Researcher: The target is pyridoxamine 5'-phosphate oxidase from Burkholderiales.

Target sequence: MMKTSGAASGMQVAPHGGSVHKWHERLTPMSKPIDLFKEIWHQAKREGTLKHRNAVCVSTVDADGYPNARFVDLKEAEDTGFVFCTHLGSGKAHDIARNPKAAITLWWEHVARQIRIKGLCEPLLPQEADAHWASRLRDAQIATVTFSQSCALDSLESLEGTYARAVAGFGEADIPRPDDWGGFRLRPEYIEFLEFKENRLHRRTAHAMVDGQWHQRFLQP

Starting minibinder: NKLDEMIFEYILEQAEKVKELYEKAIKSGSEEDFDYFERRLIALIVRVAFFLRRLENPRPEDQ

A model of the two together, with the target as the first chain:
């Protein structure tokens, strides 16, 4: 028996009663959770004015077993997983190389949603990284290449001068992807949707991947 | 399998580029060149770590 006195509630608060098999057997065929994620993401992009609608918190496990978390830009959400781009020498990349288990958490207040995702990360193939690099604005590409080679700046004026010289130096030439710029795909095993309600009857729906198929559950707030 | 071969070939290509960056840093002696070499070496180590994990935990869909 794997009971533990719980952090949120007592351990013997079993999942909400009723058989999981019986509950699932009564559900109509449903959209995959990725389709629901994409719908909510489209709503979040349309209904807000905030620039950070693609920002998500990626949590990784460090060498000592502590969580590390930081915001990244979500680049893609498809059946194959959730993509974000980063330098492969970063701390998150080291964590993921050591332990591929990661979580993504996001909160879109303007559409009253929190989404929690857990899964396994894998690096993007070089061709996938090239595609994401090609989609970046040229100014963003120049900034990435220019400052990925420098460790320190003397001042903010030096920052702008360095950037201006880089712009002039590249002219109209294509800007190749830095070989240490890439990304990760988190392949989800668990996705939870929370819709906040003013009456505190928050709607929580969890999806877990079991034997290649998604299984849905409704959770108490 | 072919995906593993492609990943390994990419690692070998990156290793050669890292070697060239080391040689450049030695010739220049500059802190900037050594810092860049080190960042690229770390990235290579990460790629190798993921490749080793793939070999230890093969995915059925990659067969």
């Amino acid at each position: 028996m794997m009971k533990t006195s719980g952090a949120a509630s007592g351990m013997q608060v079993a999942p909400h009663g009723g058989s999981v098999h019986k509950w699932h057997e009564r559900l109509t065929p449903m959209s995959k959770p990725i389709d629901l994620f994409k719908e909510i993401w489209h709503q979040a992009k349309r209904e807000g004015t905030l620039k950070h609608r693609n920002a998500v918190c990626v949590s990784t496990v460090d060498a000592d077993g502590y969580p590390n978390a930081r915001f990244v830009d979500l680049k893609e959400a498809e059946d194959t997983g959730f993509v974000f781009c980063t330098h492969l020498g970063s701390g998150k990349a080291h964590d993921i190389a050591r332990n591929p288990k990661a979580a993504i958490t996001l909160w879109w207040e303007h559409v009253a949603r929190q989404i929690r995702i857990k899964g396994l990360c894998e690096p993007l193939l070089p061709q996938e990284a090239d595609a994401h690099w090609a989609s970046r604005l040229r100014d963003a590409q120049i900034a990435t290449v220019t400052f990925s080679q420098s460790c320190a700046l003397d001042s903010l004026e030096s920052l702008e001068g360095t950037y201006a010289r880089a712009v002039a130096g590249f002219g109209e030439a294509d800007i190749p992807r830095p070989d240490d710029w890439g990304g990760f795909r988190l392949r989800p095993e668990y996705i939870e949707f929370l819709e906040f309600k003013e009456n505190r009857l928050h709607r929580r729906t969890a999806h877990a991947m079991v034997d290649g198929q998604w299984h849905q559950r409704f959770l108490q707030p | 399998n072919k995906l593993d071969e492609m990943i390994f070939e990419y690692i070998l290509e990156q290793a050669e580029k890292v070697k060239e960056l080391y040689e450049k840093a030695i010739k220049s002696g500059s802190e900037e060149d050594f810092d860049y070499f080190e960042r690229r070496l770390i990235a290579l180590i990460v790629r190798v770590a993921f490749f080793l994990r793939r070999l230890e935990n093969p995915r059925p869909e990659d067969q």

Modeller: Nothing here has been made or tested; structures and binding outcomes alike are predictions.

Researcher: What do E32L and R39S do in the binder's second helix?

Modeller: Predicted affinity falls. Glu32 has no steady contact, while Arg39 hydrogen-bonds to the backbone of target Ser148. The candidate cannot be placed reliably on the target, so neither mutation can be singled out.

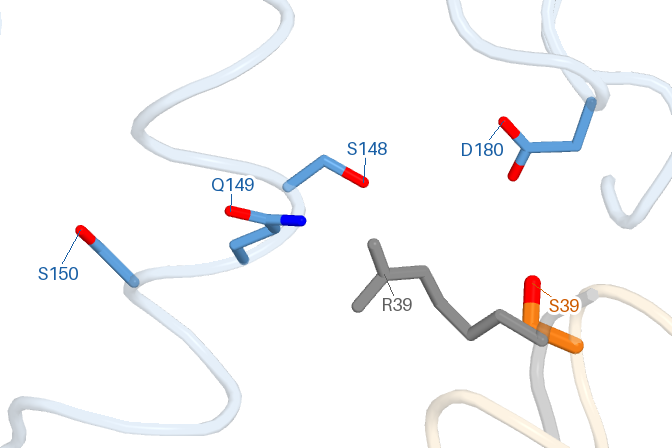
R39S near target Ser148, Gln149, Ser150 and Asp180, with the old side chain gray, the new one orange and target residues blue. Here and below, any dashes link polar atoms that lie close in one sampled model; only those that persist from model to model count as bonds in the text.

Researcher: And Q14E in the first helix, with R53Y in the second?

Modeller: The score is about level. Gln14 rests against target Asp179, but Glu14 has no lasting contact, perhaps because the acids repel. Tyr53 exchanges arginine's contacts with target Pro100 and the Arg98 backbone for one with Leu120. The starting sequence remains the working design.

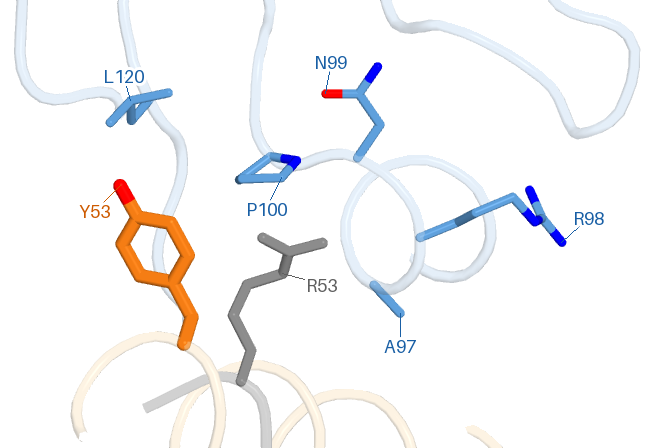
R53Y with target Ala97, Arg98, Pro100 and Leu120.

Researcher: How about Y10F with F50R?

Modeller: That candidate is inferior by the score, and its placement is uncertain. In the working design, Tyr10 lies against target Pro126, and Phe50 sits among target Ile96, Ala97, Pro123 and Phe184. A charge in that nonpolar patch is plausibly costlier than losing a hydroxyl at position 10, though the two change together.

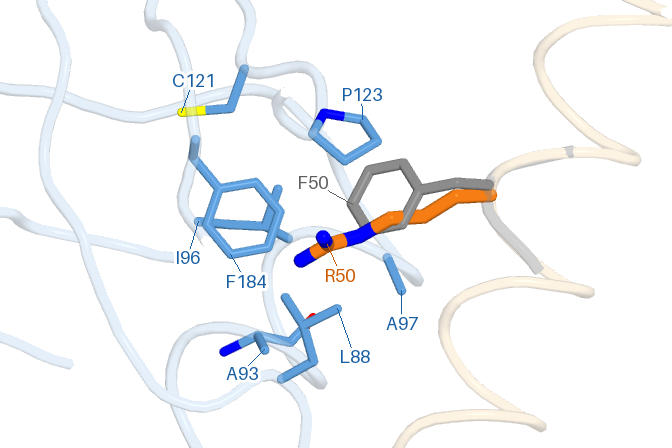
F50R overlaid on the working design's pose, with target Ile96, Ala97, Pro123 and Phe184.

Researcher: What comes of R39L and A43H?

Modeller: Predicted affinity hardly moves. Leu39 gives up the bond to target Ser148 and leans on Asp180, while His43 touches target Leu88 and Asp180 as alanine does. The binder shifts, bringing its Ile42 against target Ser90 and Ala93, so new contacts may offset lost ones. Neither mutation is kept.

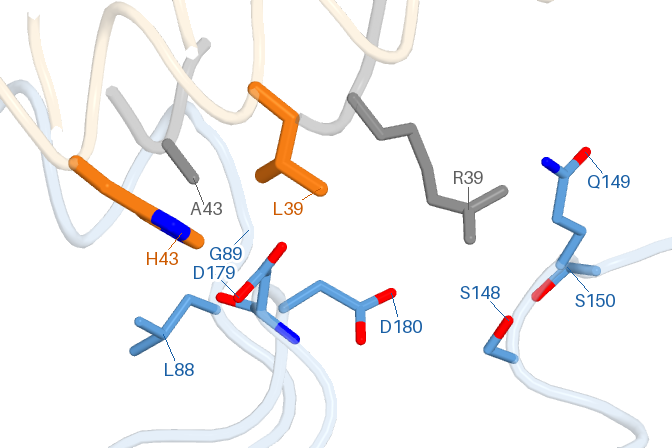
R39L and A43H with target Leu88, Ser148 and Asp180.

Researcher: What if Q14E is paired with A49K?

Modeller: It scores below the working design, with no dependable binding position. Since Q14E was tolerated alongside R53Y, suspicion falls on Lys49. Ala49 just grazes target Ala97, and a long, charged side chain may fit poorly there.

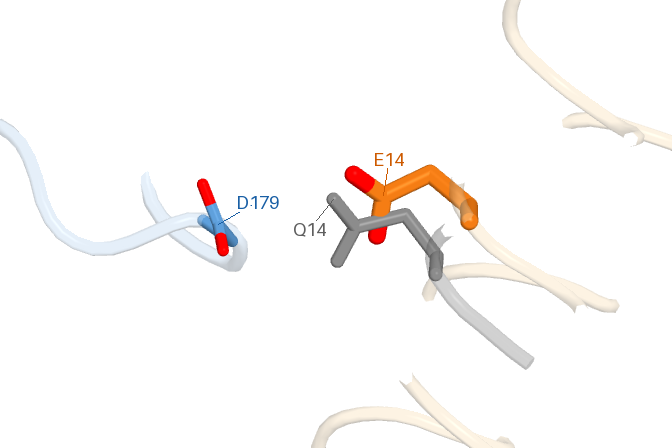
Q14E beside target Asp179.

Researcher: How do K17Q and R39D fare?

Modeller: They leave the score essentially unchanged and are not adopted. Gln17, in the first helix, loses lysine's salt bridge to target Asp179. Asp39 touches target Gly89 but sits near the like-charged Asp180. Meanwhile, binder Val46 gains target Pro123 and Phe184, which may compensate. Arginine does not appear essential at position 39.

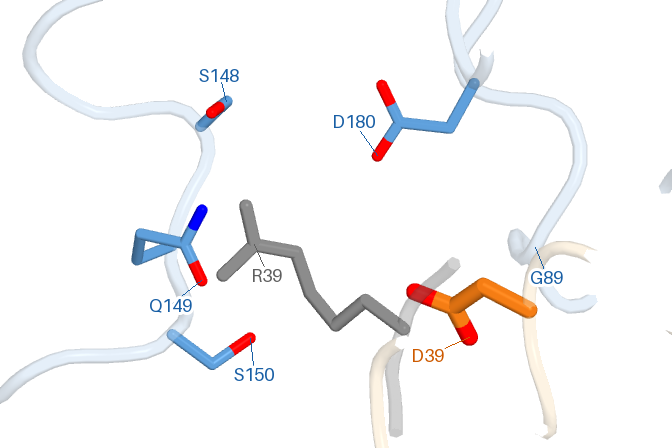
R39D with target Gly89, Ser148 and Asp180.

Researcher: And R47E, with R59Y in the binder's tail?

Modeller: Predicted affinity drops, and the complex becomes uncertain. Arg47 touches target Leu88 and hydrogen-bonds to the Asp179 backbone, though it lies near the positive Arg177. Arg59 forms a salt bridge with target Glu122. Glutamate at 47 might be repelled by Asp179, but the mutations are not separated.

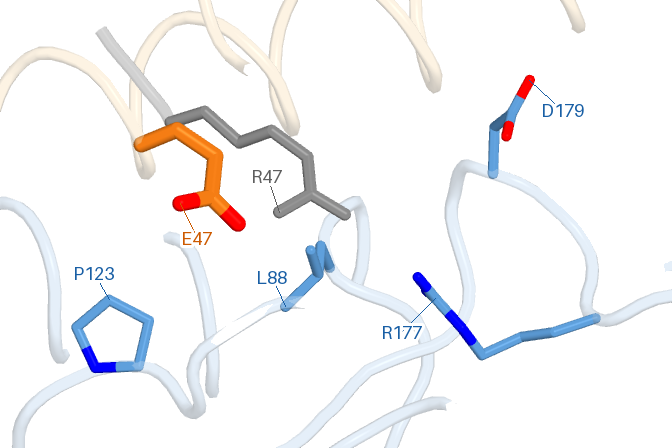
R47E with target Leu88, Pro123, Arg177 and Asp179.

Researcher: What happens with A49S and F50Y?

Modeller: Predicted affinity rises sharply. Each mutation adds a hydroxyl. Ser49 turns a faint contact with target Ala97 into a closer one, with a hydrogen bond to its backbone. Tyr50 keeps a ring against target Pro123 and hydrogen-bonds to Glu122, while binder Val46 takes up Phe184. The pair probably satisfies polar groups bordering the nonpolar patch. Both enter the working design.

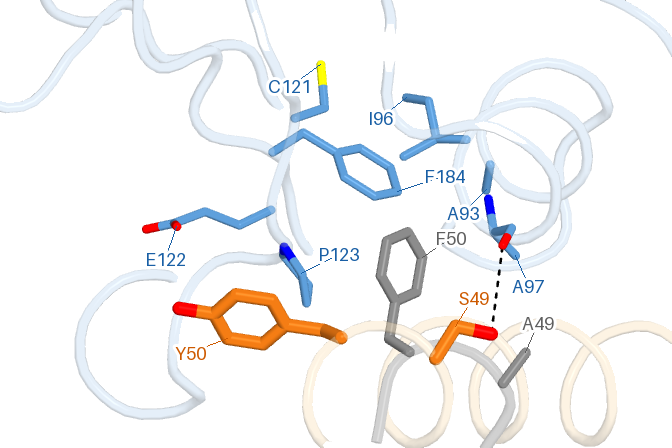
F50Y and A49S with target Ala97, Glu122, Pro123 and Phe184.

Researcher: What about the charge reversals E32K and E61K?

Modeller: This candidate scores far below the working design and finds no convincing fit. Glu32 only brushes target Ser150 and Cys151, and Glu61, in the tail, brushes target Arg187. Lys61 could repel that arginine, but such light contacts do not explain so large a loss.

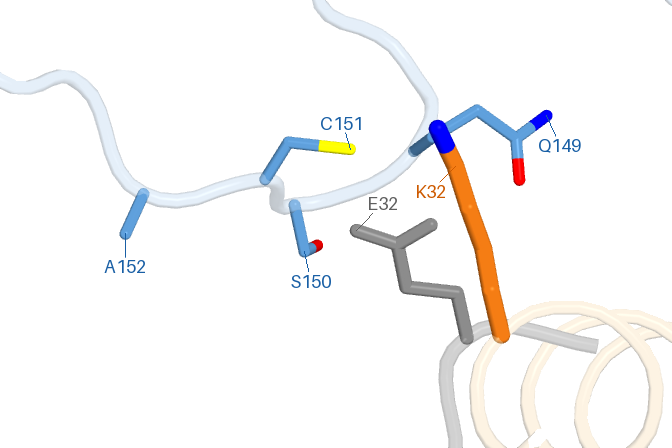
E32K with target Gln149, Ser150, Cys151 and Ala152.

Researcher: How does A43M with Y50I compare?

Modeller: It is far inferior by the score, and cannot be positioned with confidence. Ala43 sits against target Leu88, where methionine would add bulk. Isoleucine at 50 has neither the ring that covers target Pro123 nor the hydroxyl that reaches Glu122. Either mutation could contribute.

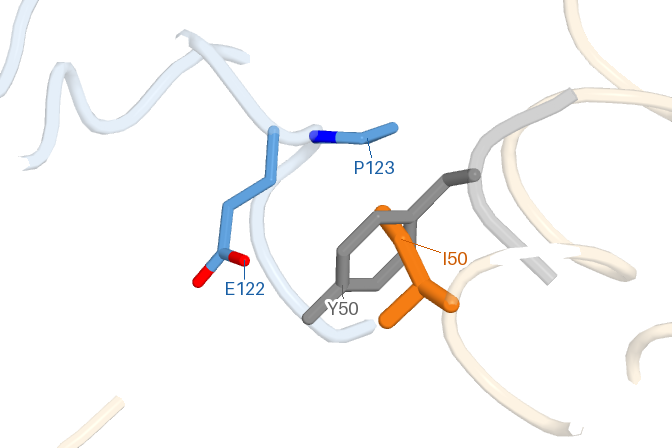
Y50I with target Glu122 and Pro123.

Researcher: And I45D with R47Y, both in the second helix?

Modeller: The candidate scores far above the working design and replaces it. Tyr47 retains the hydrogen bond that Arg47 by now makes to the backbone of target Leu124, and adds contact with Leu88 and Pro123. A ring plausibly suits those nonpolar neighbours better than a charge. Asp45, like isoleucine, only skims target Ala97, so the contacts point to Tyr47 without isolating it.

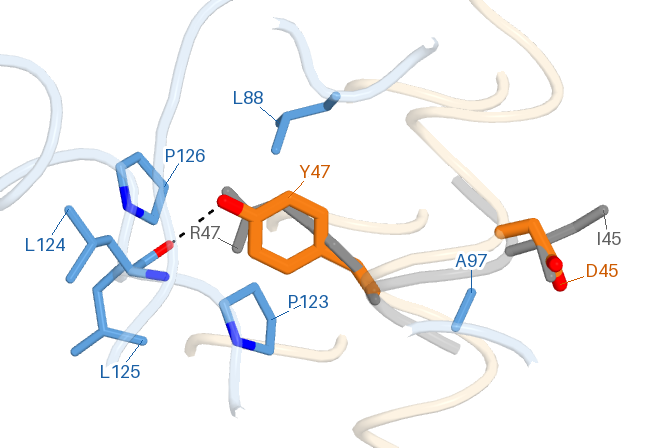
R47Y and I45D with target Leu88, Ala97, Pro123 and Leu124.

Researcher: What is the effect of Y36M and E61N?

Modeller: Predicted affinity falls. Position 36, in the second helix, trades a light touch on target Asp180 for one on Gln149. Asn61 loses glutamate's slight contact with target Arg187. Elsewhere, binder Val46 loses target Ala93, although binder Arg39 gains a salt bridge to Asp180. These mixed changes offer no clear explanation.

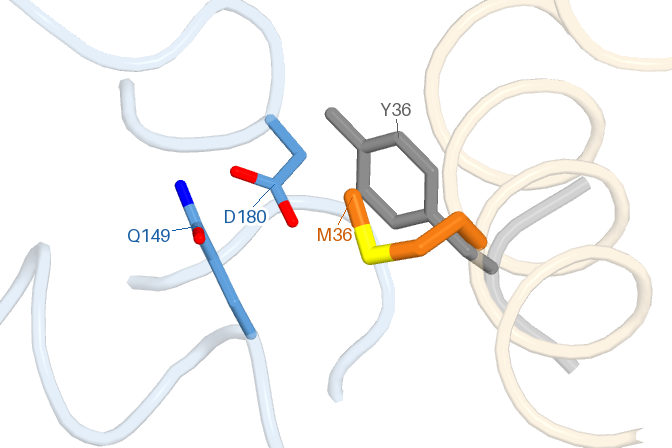
Y36M with target Gln149 and Asp180.

Researcher: How about Y47F and R59M?

Modeller: The candidate roughly ties with the working design, which stays. Phe47 still meets target Pro123 but loses Leu88 and the bond to Leu124. Met59 loses the salt bridge to target Glu122, but also escapes the like charge of Arg187. This suggests that the ring at 47 matters more than its hydroxyl, and that Arg59 is replaceable.

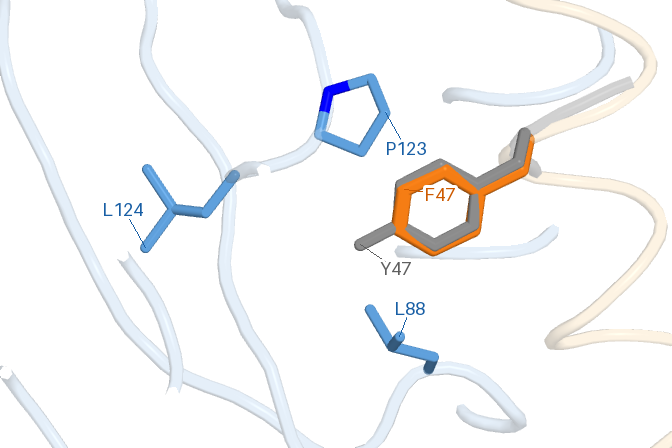
Y47F with target Leu88, Pro123 and Leu124.

Researcher: What do A43K and L52E give?

Modeller: A candidate that is superior by the score, so both are carried forward. Lys43 keeps alanine's contact with target Leu88, adds a backbone-to-backbone hydrogen bond with it, and bonds to the Asp179 backbone. A long, positive side chain may suit this acidic loop better than the histidine or methionine tried earlier. Binder Arg39 also regains its salt bridge to target Asp180, while binder Lys17 loses its bridge to Asp179. Position 52 has no steady contact before or after, though an indirect contribution remains possible.

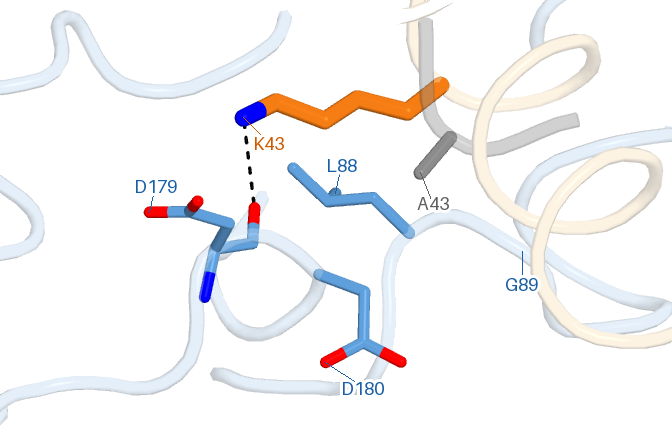
A43K with target Leu88, Gly89, Asp179 and Asp180.

Researcher: And Y50I with E56K?

Modeller: Predicted affinity falls steeply, and no trustworthy arrangement emerges. Tyr50 lies against target Glu122 and Pro123, whereas Glu56, late in the second helix, has no regular partner. Isoleucine at 50 has now accompanied a large loss with different partner mutations, which suggests that its short, branched side chain cannot replace the ring.

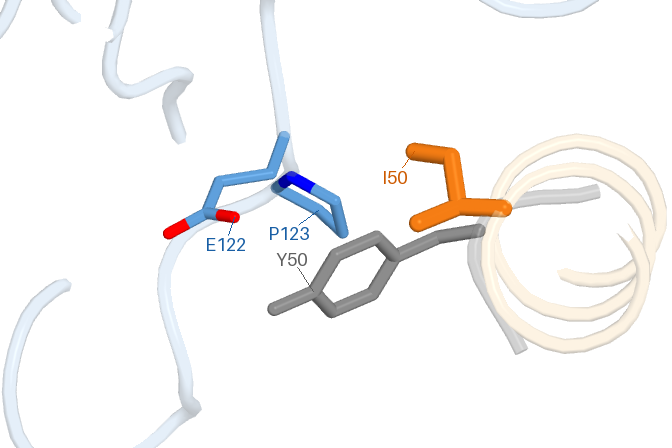
Y50I beside target Glu122 and Pro123.

Researcher: Which design is best overall?

Modeller: The one carrying A43K, I45D, R47Y, A49S, F50Y and L52E. It scores far above the start, and its interface is predicted with confidence.

Final sequence: NKLDEMIFEYILEQAEKVKELYEKAIKSGSEEDFDYFERRLIKLDVYVSYFERRLENPRPEDQ

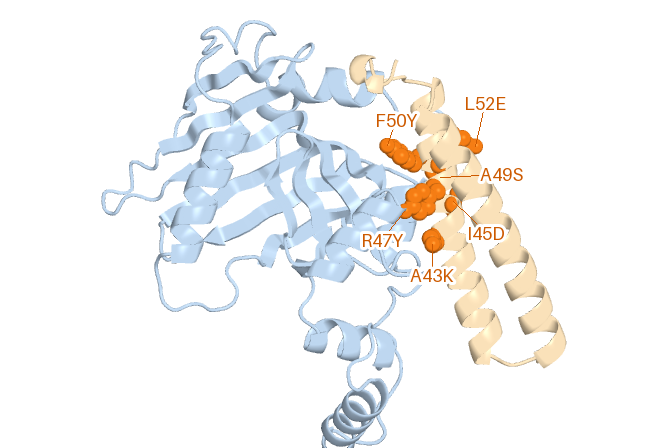
The final complex, with the target pale blue, the binder pale orange and side chains that differ from the start as orange spheres.

Researcher: What does this target want from a binder?

Modeller: The predictions favor an interface carried by the second helix. Binder Ile42 and Val46 supply nonpolar side chains around target Ala93, with Val46 also reaching Pro123 and Phe184. Positions 47 and 50 favor aromatic rings against target Pro123: tyrosine or phenylalanine at 47, and probably tyrosine at 50. Position 49 favors a small serine that bonds to the target's Ala97 backbone.

Toward target Asp179 and Asp180, the best design presents Arg39, Arg40 and Lys43, although position 39 tolerates alternatives. Binder Leu3, Tyr10 and Arg53 cover target Leu125, Pro126 and Pro100 at the edges.

The predictions argue against isoleucine or arginine at 50, lysine at 49, glutamate at 47 and, more tentatively, replacing Glu32 or Glu61. Every mutation came in a pair, so these preferences are inferences.